Side-chain substitutions in a minibinder against a Pseudomonadaceae DNA-binding protein

The binder covers a mostly helical surface of its target, a DNA-binding protein from Pseudomonadaceae, where exposed hydrophobic side chains lie among polar and charged groups. The binder is a helical miniprotein of 66 residues. All structures here are computed, and every effect on binding is a prediction that no experiment has checked.

Target sequence: MNADHLADTLAVLRKLAQGIDPRHNSPLAVDDPCQTPEVIRALFHAIHALEMPAPKPRALPQQAGKPWQAEEEAVLLQRFEAGETVAAIAREHGRTTGGIRSRLKYLGKL

Starting binder: PSLEEVAEATFRQHERRFRAASARGPRELRRRIDAFVDIIALQHPQFGSREINRVLTRVVHRLLAQ

Predicted starting complex, target first:
């Protein structure tokens, strides 16, 4: 579901959860099915689930924070001097962009 | 915020629903309170359901009396 559809969906659900008819922005009748405890509970649970942020990828890159070996360092320098971006190098090495920048600074290239 | 503040906000946001349930009788009011105990527990996981029930029940009855 893209962001525009999600926002529209949440807007409708929030109105119903608050007891508002989304067609007219008027209060739902007190006997409306959406005024039953079961439906109210369901609406708030659905809104909560949809409002939860998507889990960020848990991937710290697998080598984040690990010591640099001389062979990997040599490959880093070769890629940097060939013009690869720090972001591309970070992906290729399984390290954070901060880790790549920090190492390049240590090596005098930045 | 405190649980009492959350319970009062919940009553104010849904006042029509609580007053309509109260007018239908204590069983309907109890069912409405129970639904919002679950909703508060969902939105505020730091509070336990027993505490939410005690506070929301007290607050709803107090505010309905006004």
């Amino acid at each position: 579901m893209n962001a525009d559809h999600l926002a529209d969906t949440l807007a409708v659900l929030r109105k119903l959860a608050q007891g508002i008819d989304p067609r007219h922005n008027s209060p739902l009748a007190v006997d409306d099915p959406c005024q039953t405890p079961e439906v109210i509970r369901a609406l708030f649970h659905a809104i909560h689930a949809l409002e939860m942020p998507a889990p960020k990828p848990r991937a710290l890159p697998q080598q984040a924070g690990k010591p640099w070996q001389a062979e990997e360092e040599a490959v880093l320098l070769q890629r940097f001097e060939a013009g690869e971006t720090v972001a591309a190098i970070a992906r290729e090495h399984g390290r954070t962009t901060g880790g790549i920048r920090s190492r390049l600074k240590y090596l005098g290239k930045l | 915020p405190s649980l009492e503040e959350v319970a009062e906000a919940t009553f104010r946001q849904h006042e029509r629903r609580f007053r309509a349930a109260s007018a239908r009788g204590p069983r309907e009011l109890r069912r409405r309170i129970d639904a919002f105990v679950d909703i508060i527990a969902l939105q505020h996981p730091q509070f336990g359901s027993r505490e939410i029930n005690r506070v929301l029940t007290r607050v709803v009855h107090r505010l309905l009396a006004q």

In the starting model, binder helix 1 places His14 against target Gln18 and Phe44, while its Arg16 and Arg17 hydrogen-bond to the target backbone. Binder helix 2 runs along target Pro37, Ile40, Arg41, Phe44, His45 and His48. Each mutant carries substitutions in the binder and is made from, and compared with, the current lead, which at first is the starting design.

The mutant p.Ile39Asp/p.Leu42Gln underperforms the starting design by a wide margin in silico. In helix 2, Ile39 rests on target Ile40, Arg41 and Phe44, and Leu42 on target His45 and His48. The mutant has no reliably predicted binding mode, plausibly because polar side chains are costly to bury where aliphatic ones sat.

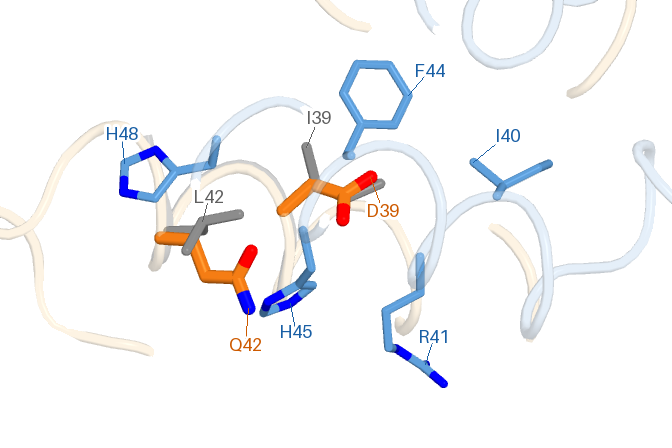
Close-up of p.Ile39Asp/p.Leu42Gln overlaid on the earlier pose, with old side chains gray, new ones orange, and target Ile40, Arg41, Phe44, His45 and His48 blue. Throughout, dashed lines are the polar contacts of just the one model drawn; a bond that most other predictions lack is treated as absent in the text.

With p.Asp38Tyr/p.Leu42Thr, the binder also underperforms severely. Binder Asp38 forms a salt bridge with target Arg41 that neutral tyrosine cannot make, and threonine has less reach than leucine toward the target histidines. Either loss could explain why the model cannot place the mutant with confidence.

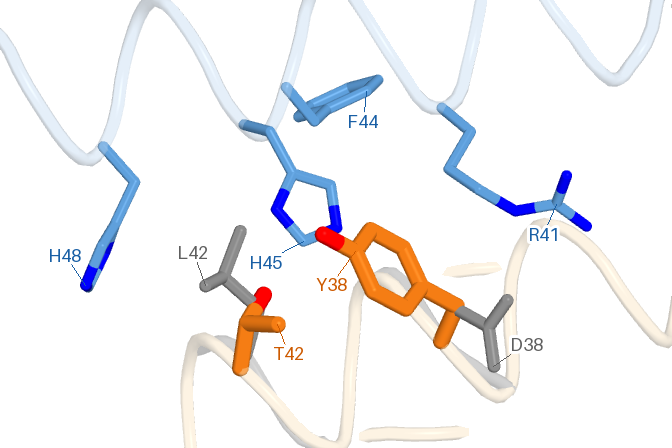
Overlay of p.Asp38Tyr/p.Leu42Thr beside target Arg41, Phe44, His45 and His48.

The pair p.Arg17Lys/p.Gln43Asp greatly underperforms the current lead. Binder Arg17 hydrogen-bonds to target Gln35 and the backbone of Leu16 and Ala17, and lies against Ile40, whereas binder Gln43 only grazes target Phe44. Lysine keeps the charge but lacks the branched guanidinium group that can bridge several acceptors. This may underlie the uncertain pose, although the new aspartate could contribute.

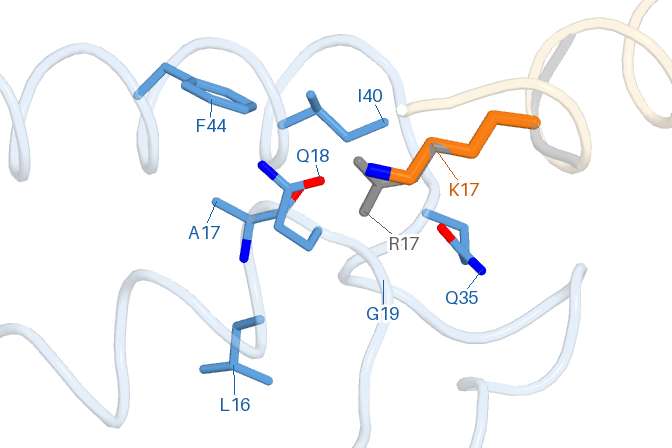
Overlay of p.Arg17Lys near target Leu16, Ala17, Gln35 and Ile40.

In silico, p.Arg31Val/p.Ala35Tyr underperforms heavily. Both original helix 2 residues touch target Pro37, and Arg31 also pairs with target Glu38. Valine cannot supply that salt bridge, and tyrosine may be too large for the space alanine occupies. No dependable complex emerges to separate these possibilities.

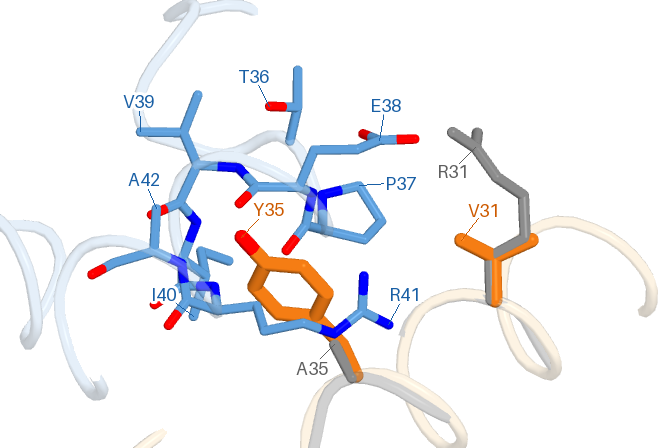
Overlay of p.Arg31Val/p.Ala35Tyr near target Pro37, Glu38, Ile40 and Arg41.

The mutant p.Ser49Pro/p.Leu56Phe roughly matches the current lead and is not carried forward. Both positions are in helix 3 and make no persistent contact with the target before or after substitution. Contacts appear elsewhere, from binder Ser2 and Leu3 to target Ala82 and from binder Arg32 to target Pro37, without a clear benefit.

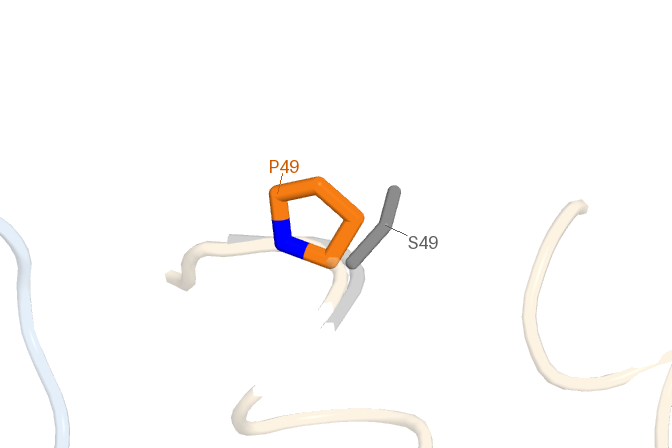
Close-up of p.Ser49Pro with the old binder laid onto the new pose and no target residue near enough to draw.

The mutant p.Asp38Glu/p.Gln43Tyr outperforms the starting design in silico and becomes the current lead. Binder Glu38 keeps the salt bridge to target Arg41 and, being a methylene longer, also reaches a hydrogen bond with target His45. Where Gln43 only brushed target Phe44, Tyr43 lies against target His48 and hydrogen-bonds to its backbone and to target Glu51. Packing on target Arg41 also passes from binder Ile39 to Ala35. Both longer side chains appear to engage more of the target helix, so neither can take sole credit.

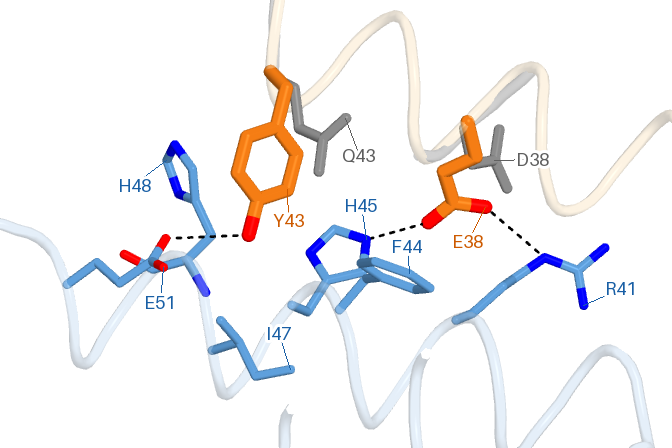
Close-up of p.Asp38Glu/p.Gln43Tyr with target Arg41, Phe44, His45, His48 and Glu51.

Against this new lead, p.Arg16Ala/p.Leu42Lys underperforms sharply. Binder Arg16 contacts target Pro27 and hydrogen-bonds to the backbone of target Leu28, in a loop that alanine is probably too short to engage. Lysine at 42 brings a charge to the spot where leucine meets target His45 and His48. The mutant's placement is unresolved.

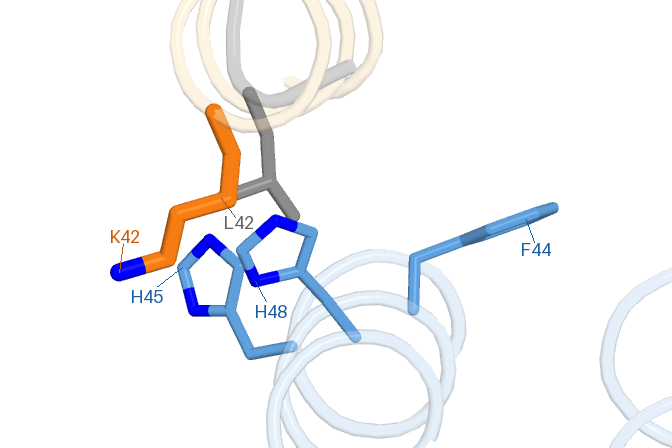
Close-up of p.Leu42Lys with target Phe44, His45 and His48.

Introducing p.Leu42Phe/p.Tyr43Glu makes the binder underperform by a large margin. Glutamate lacks the ring that rests on target His48, and it may be repelled by target Glu51, the tyrosine's hydrogen-bond partner. Phenylalanine stays hydrophobic but could crowd the target histidines. Without a trustworthy pose, both explanations are tentative.

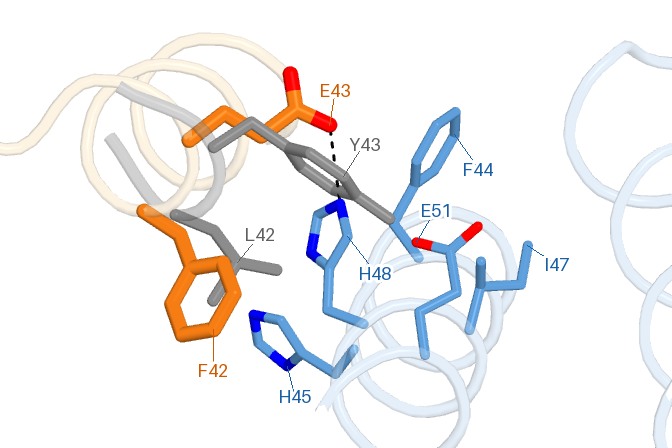
Close-up of p.Leu42Phe/p.Tyr43Glu with target Phe44, His45, His48 and Glu51.

The combination p.Glu38Arg/p.Leu42Phe likewise greatly underperforms in silico and yields no convincing complex. Arginine at binder position 38 would face target Arg41 with a like charge in place of a salt bridge. Phenylalanine again replaces the leucine on the target histidines, so the charge reversal is not isolated.

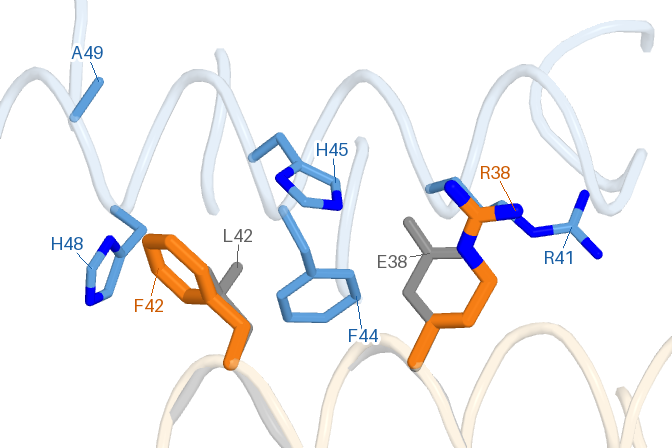
Overlay of p.Glu38Arg/p.Leu42Phe beside target Arg41, Phe44, His45 and His48.

The current lead far outperforms p.His14Ser/p.Leu42Tyr. Serine removes the ring that binder His14 sets against target Gln18 and Phe44, while tyrosine adds bulk where Leu42 meets target His45 and His48. A gap at one site or crowding at the other could account for the poorly defined binding mode.

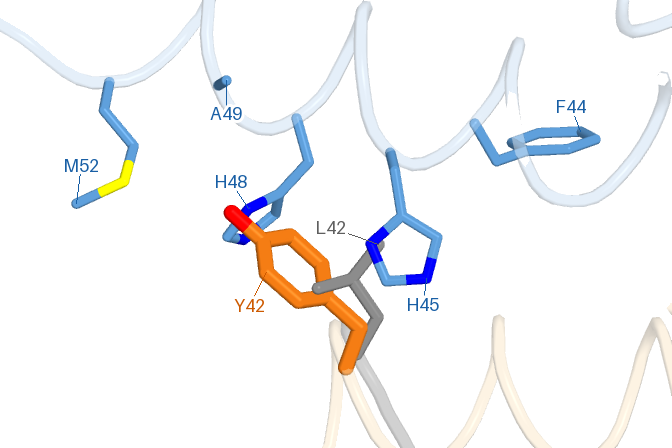
Overlay of p.Leu42Tyr near target Phe44, His45, His48, Ala49 and Met52.

The mutant p.Ile39Trp/p.Leu42Ile underperforms drastically, and its position on the target is uncertain. Tryptophan is much larger than the isoleucine lying on target Ile40 and Phe44, and isoleucine at 42 moves the branch point of the side chain facing the target histidines. Both replacements are hydrophobic, which suggests that this patch also selects for shape.

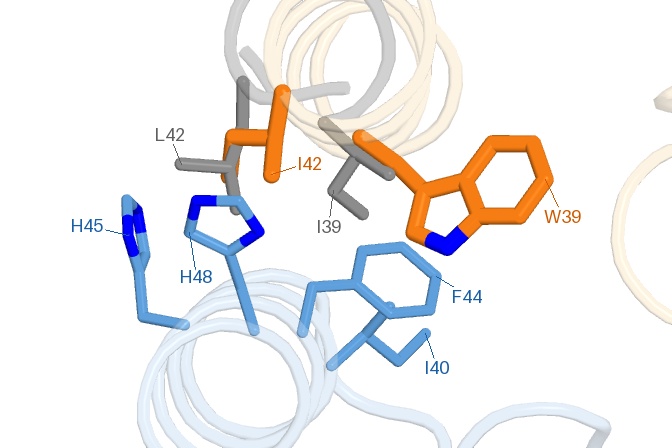
Close-up of p.Ile39Trp/p.Leu42Ile with target Ile40, Phe44, His45 and His48.

With p.Glu28Leu/p.Arg32Tyr, the binder outperforms the current lead by a wide margin in silico, and both substitutions are carried forward. In the preceding lead, Arg32 of helix 2 offers only a hydrogen bond to the backbone of target Gln35. Tyr32 preserves such a bond and lays its ring on target Gln35, Pro37 and Ile40. Binder Arg17 and Glu38 gain packing on target Gln35 and His45, respectively, while binder Ala35 leaves target Arg41. Covering this largely nonpolar patch is a plausible source of the gain. Binder position 28 has no lasting target contact in either form, but an indirect contribution cannot be excluded.

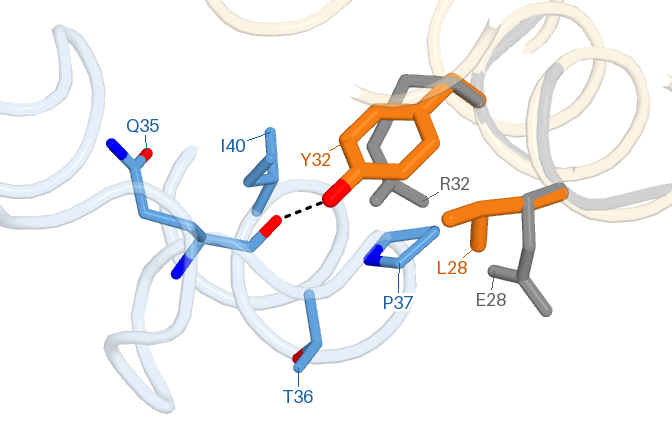
Close-up of p.Glu28Leu/p.Arg32Tyr with target Gln35, Thr36, Pro37 and Ile40, the old binder laid onto the new pose.

The pair p.Arg17Trp/p.Tyr43Gln strongly underperforms the updated lead. Trp17 touches target Gln18, Gly19, Val30 and Gln35 and still hydrogen-bonds to Gln35, but the arginine's bonds to the backbone of target Leu16 and Ala17 disappear. Glutamine at 43 gives up target His48 and Glu51, and binder His14 loses target Gln18. The added packing apparently does not make up for these losses.

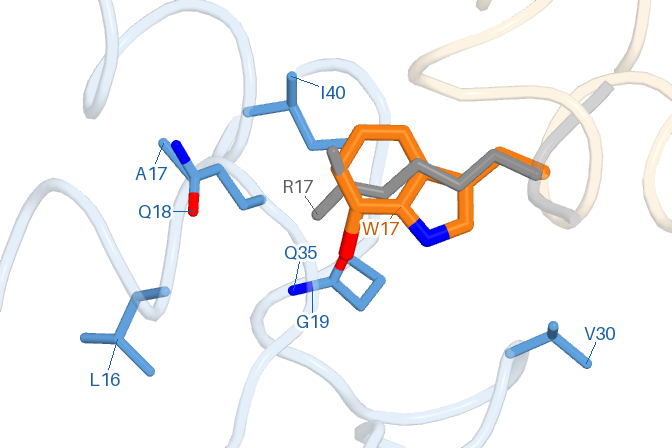
Close-up of p.Arg17Trp with target Leu16, Ala17, Gln18, Gly19, Val30 and Gln35.

In silico, p.Arg31Pro/p.Glu38Tyr underperforms severely, with no well-supported pose. The substitutions remove the charges behind the salt bridges from binder Arg31 to target Glu38 and from binder Glu38 to target Arg41. Proline, which has no backbone amide hydrogen, may also distort helix 2.

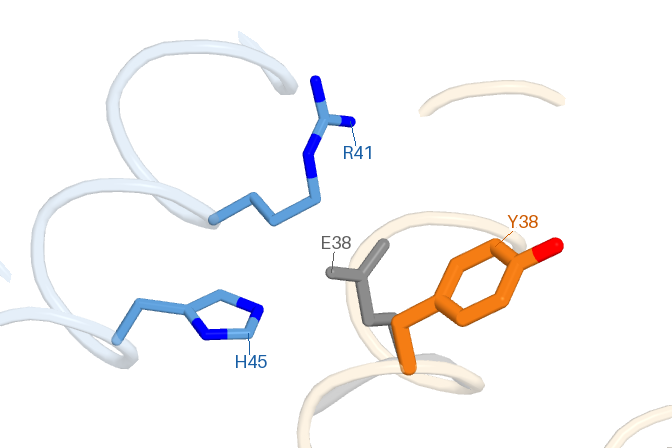
Overlay of p.Glu38Tyr beside target Arg41 and His45.

The mutant p.Ile39Tyr/p.Tyr43Asp underperforms by a large margin. Tyr39 keeps target Phe44 but loses Ile40 and Arg41, and the short Asp43 holds none of the tyrosine's contacts. Binder Phe36 and Leu42 now touch target Phe44, while binder His14 loses it and Arg17 loses its bond to target Leu16. The disturbance thus seems to spread to helix 1.

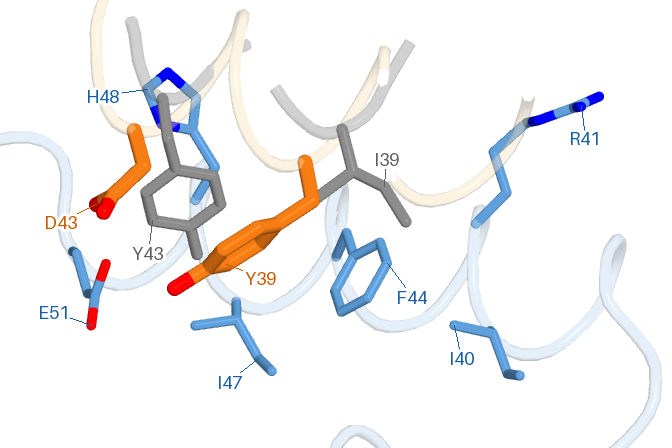
Close-up of p.Ile39Tyr/p.Tyr43Asp with target Ile40, Arg41, Phe44, His48 and Glu51.

The combination p.Tyr32Val/p.Tyr43Ser underperforms in silico, though less steeply. Val32 only skims target Pro37, without the tyrosine's contacts to target Gln35 and Ile40, and Ser43 makes no consistent contact. The binder still docks, which suggests that the tyrosines reinforce the modelled interface without being required for it to form.

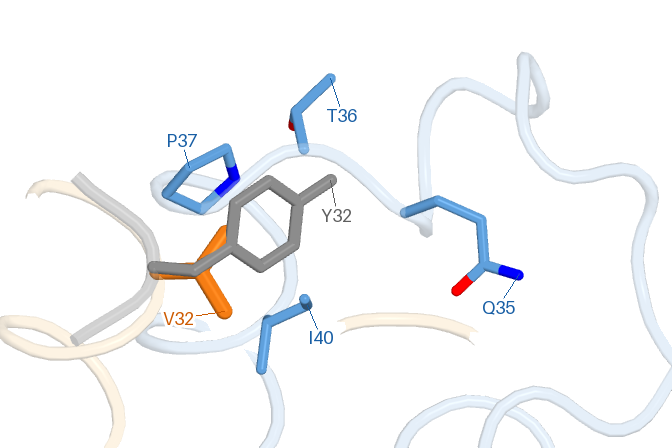
Close-up of p.Tyr32Val with target Gln35, Thr36, Pro37 and Ile40.

In helix 1, p.Gln13Arg/p.His14Phe greatly underperforms the current lead. Arg13 turns a marginal contact with target Gln18 into packing and a hydrogen bond, and Phe14 retains the histidine's partners, target Gln18 and Phe44. These local contacts do not explain the result. Losses elsewhere may matter, as binder Arg16, Ala20 and Tyr32 give up interactions with target Leu28, Val30 and Gln35, respectively.

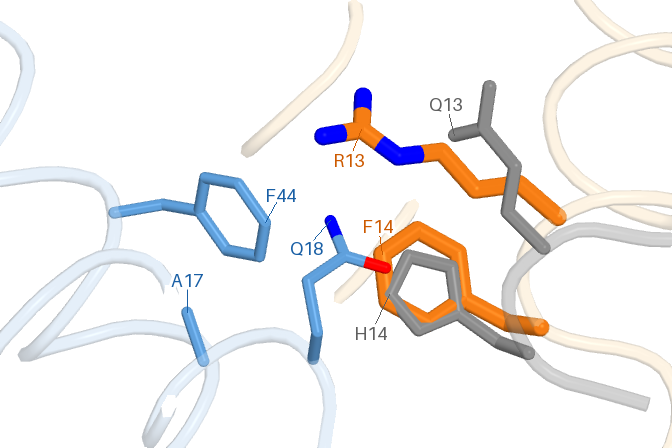
Close-up of p.Gln13Arg/p.His14Phe with target Ala17, Gln18 and Phe44.

Carrying p.Glu38Gln/p.Leu42His, the binder underperforms heavily. Gln38 still touches target Arg41 but has neither the salt bridge nor the contacts with target His45. His42 stays on both target histidines and adds a hydrogen bond to His48, while binder Tyr43 loses its bond to target Glu51. The missing charge, the greater polarity at 42, or both may outweigh the new bond.

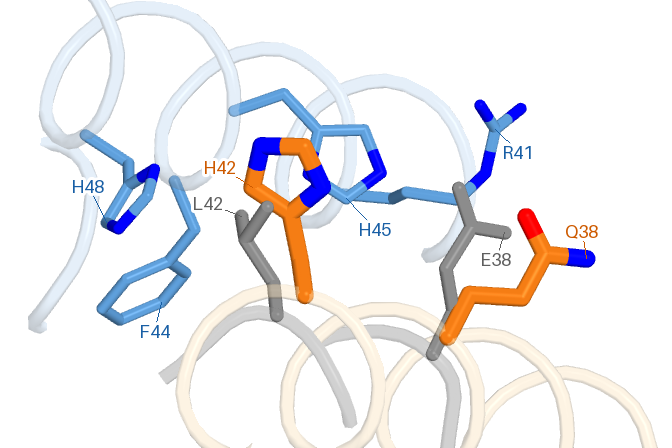
Close-up of p.Glu38Gln/p.Leu42His with target Arg41, Phe44, His45 and His48.

The mutant p.Ile39Val/p.Tyr43Glu underperforms the current lead in silico. Valine, one carbon smaller, retains target Phe44 but no longer reaches Ile40 or Arg41. Glu43 makes only glancing contact with target Phe44 and leaves His48 and Glu51 behind. New contacts, including binder Ala35 with target Arg41 and binder Leu42 with target Phe44, appear insufficient to compensate.

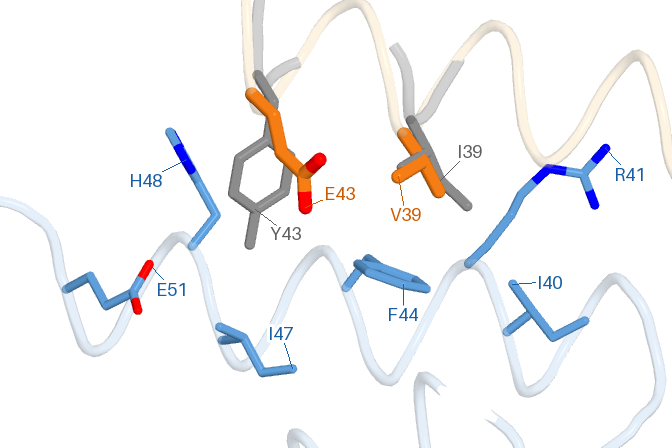
Close-up of p.Ile39Val/p.Tyr43Glu with target Ile40, Arg41, Phe44, His48 and Glu51.

The best design overall is p.Glu28Leu/p.Arg32Tyr/p.Asp38Glu/p.Gln43Tyr, which far outperforms the starting binder in silico. Its interface is predicted with confidence and also includes a binder loop, where Gln46 and Phe47 contact target Glu84 and Gln46 forms a backbone hydrogen bond with target Thr85.

Final binder: PSLEEVAEATFRQHERRFRAASARGPRLLRRYIDAFVEIIALYHPQFGSREINRVLTRVVHRLLAQ

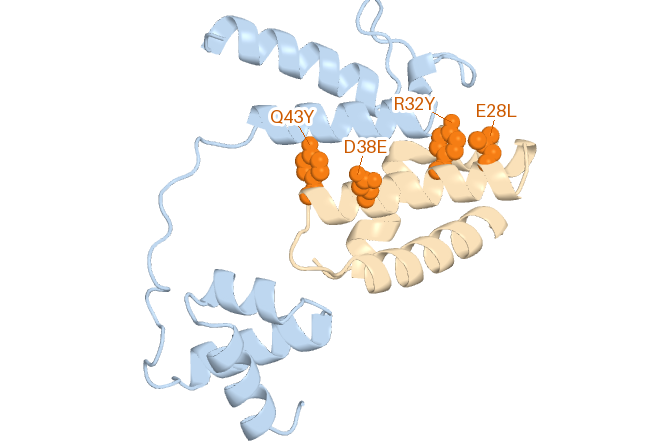
The final complex, with the target pale blue, the binder pale orange, and the side chains that differ from the start as orange spheres.

For this target, the predictions favor a binder with medium-sized aliphatic side chains at the center of the interface: Ile39 on target Ile40, Arg41 and Phe44, and Leu42 on target His45 and His48. On either side they favor tyrosines that both pack and hydrogen-bond, at position 32 against target Gln35, Pro37 and Ile40, and at 43 against target Phe44, His48 and Glu51. Complementary charges are preferred, with glutamate at binder position 38 facing target Arg41 and arginine at 31 facing target Glu38. In helix 1, the favored designs keep His14 for packing and Arg16 and Arg17 for hydrogen bonds to the target backbone.

Because every substitution is tested with a partner, preferences at single positions remain inferences. Within that limit, the predictions disfavor every tested replacement of Leu42, a larger, smaller or charged residue at 39, loss of the acid at 38, and bulk at 35. They also argue against trading the tyrosine at 32 for valine, or the one at 43 for a smaller polar or acidic residue, and against giving up the hydrogen bonds of Arg17 for extra packing.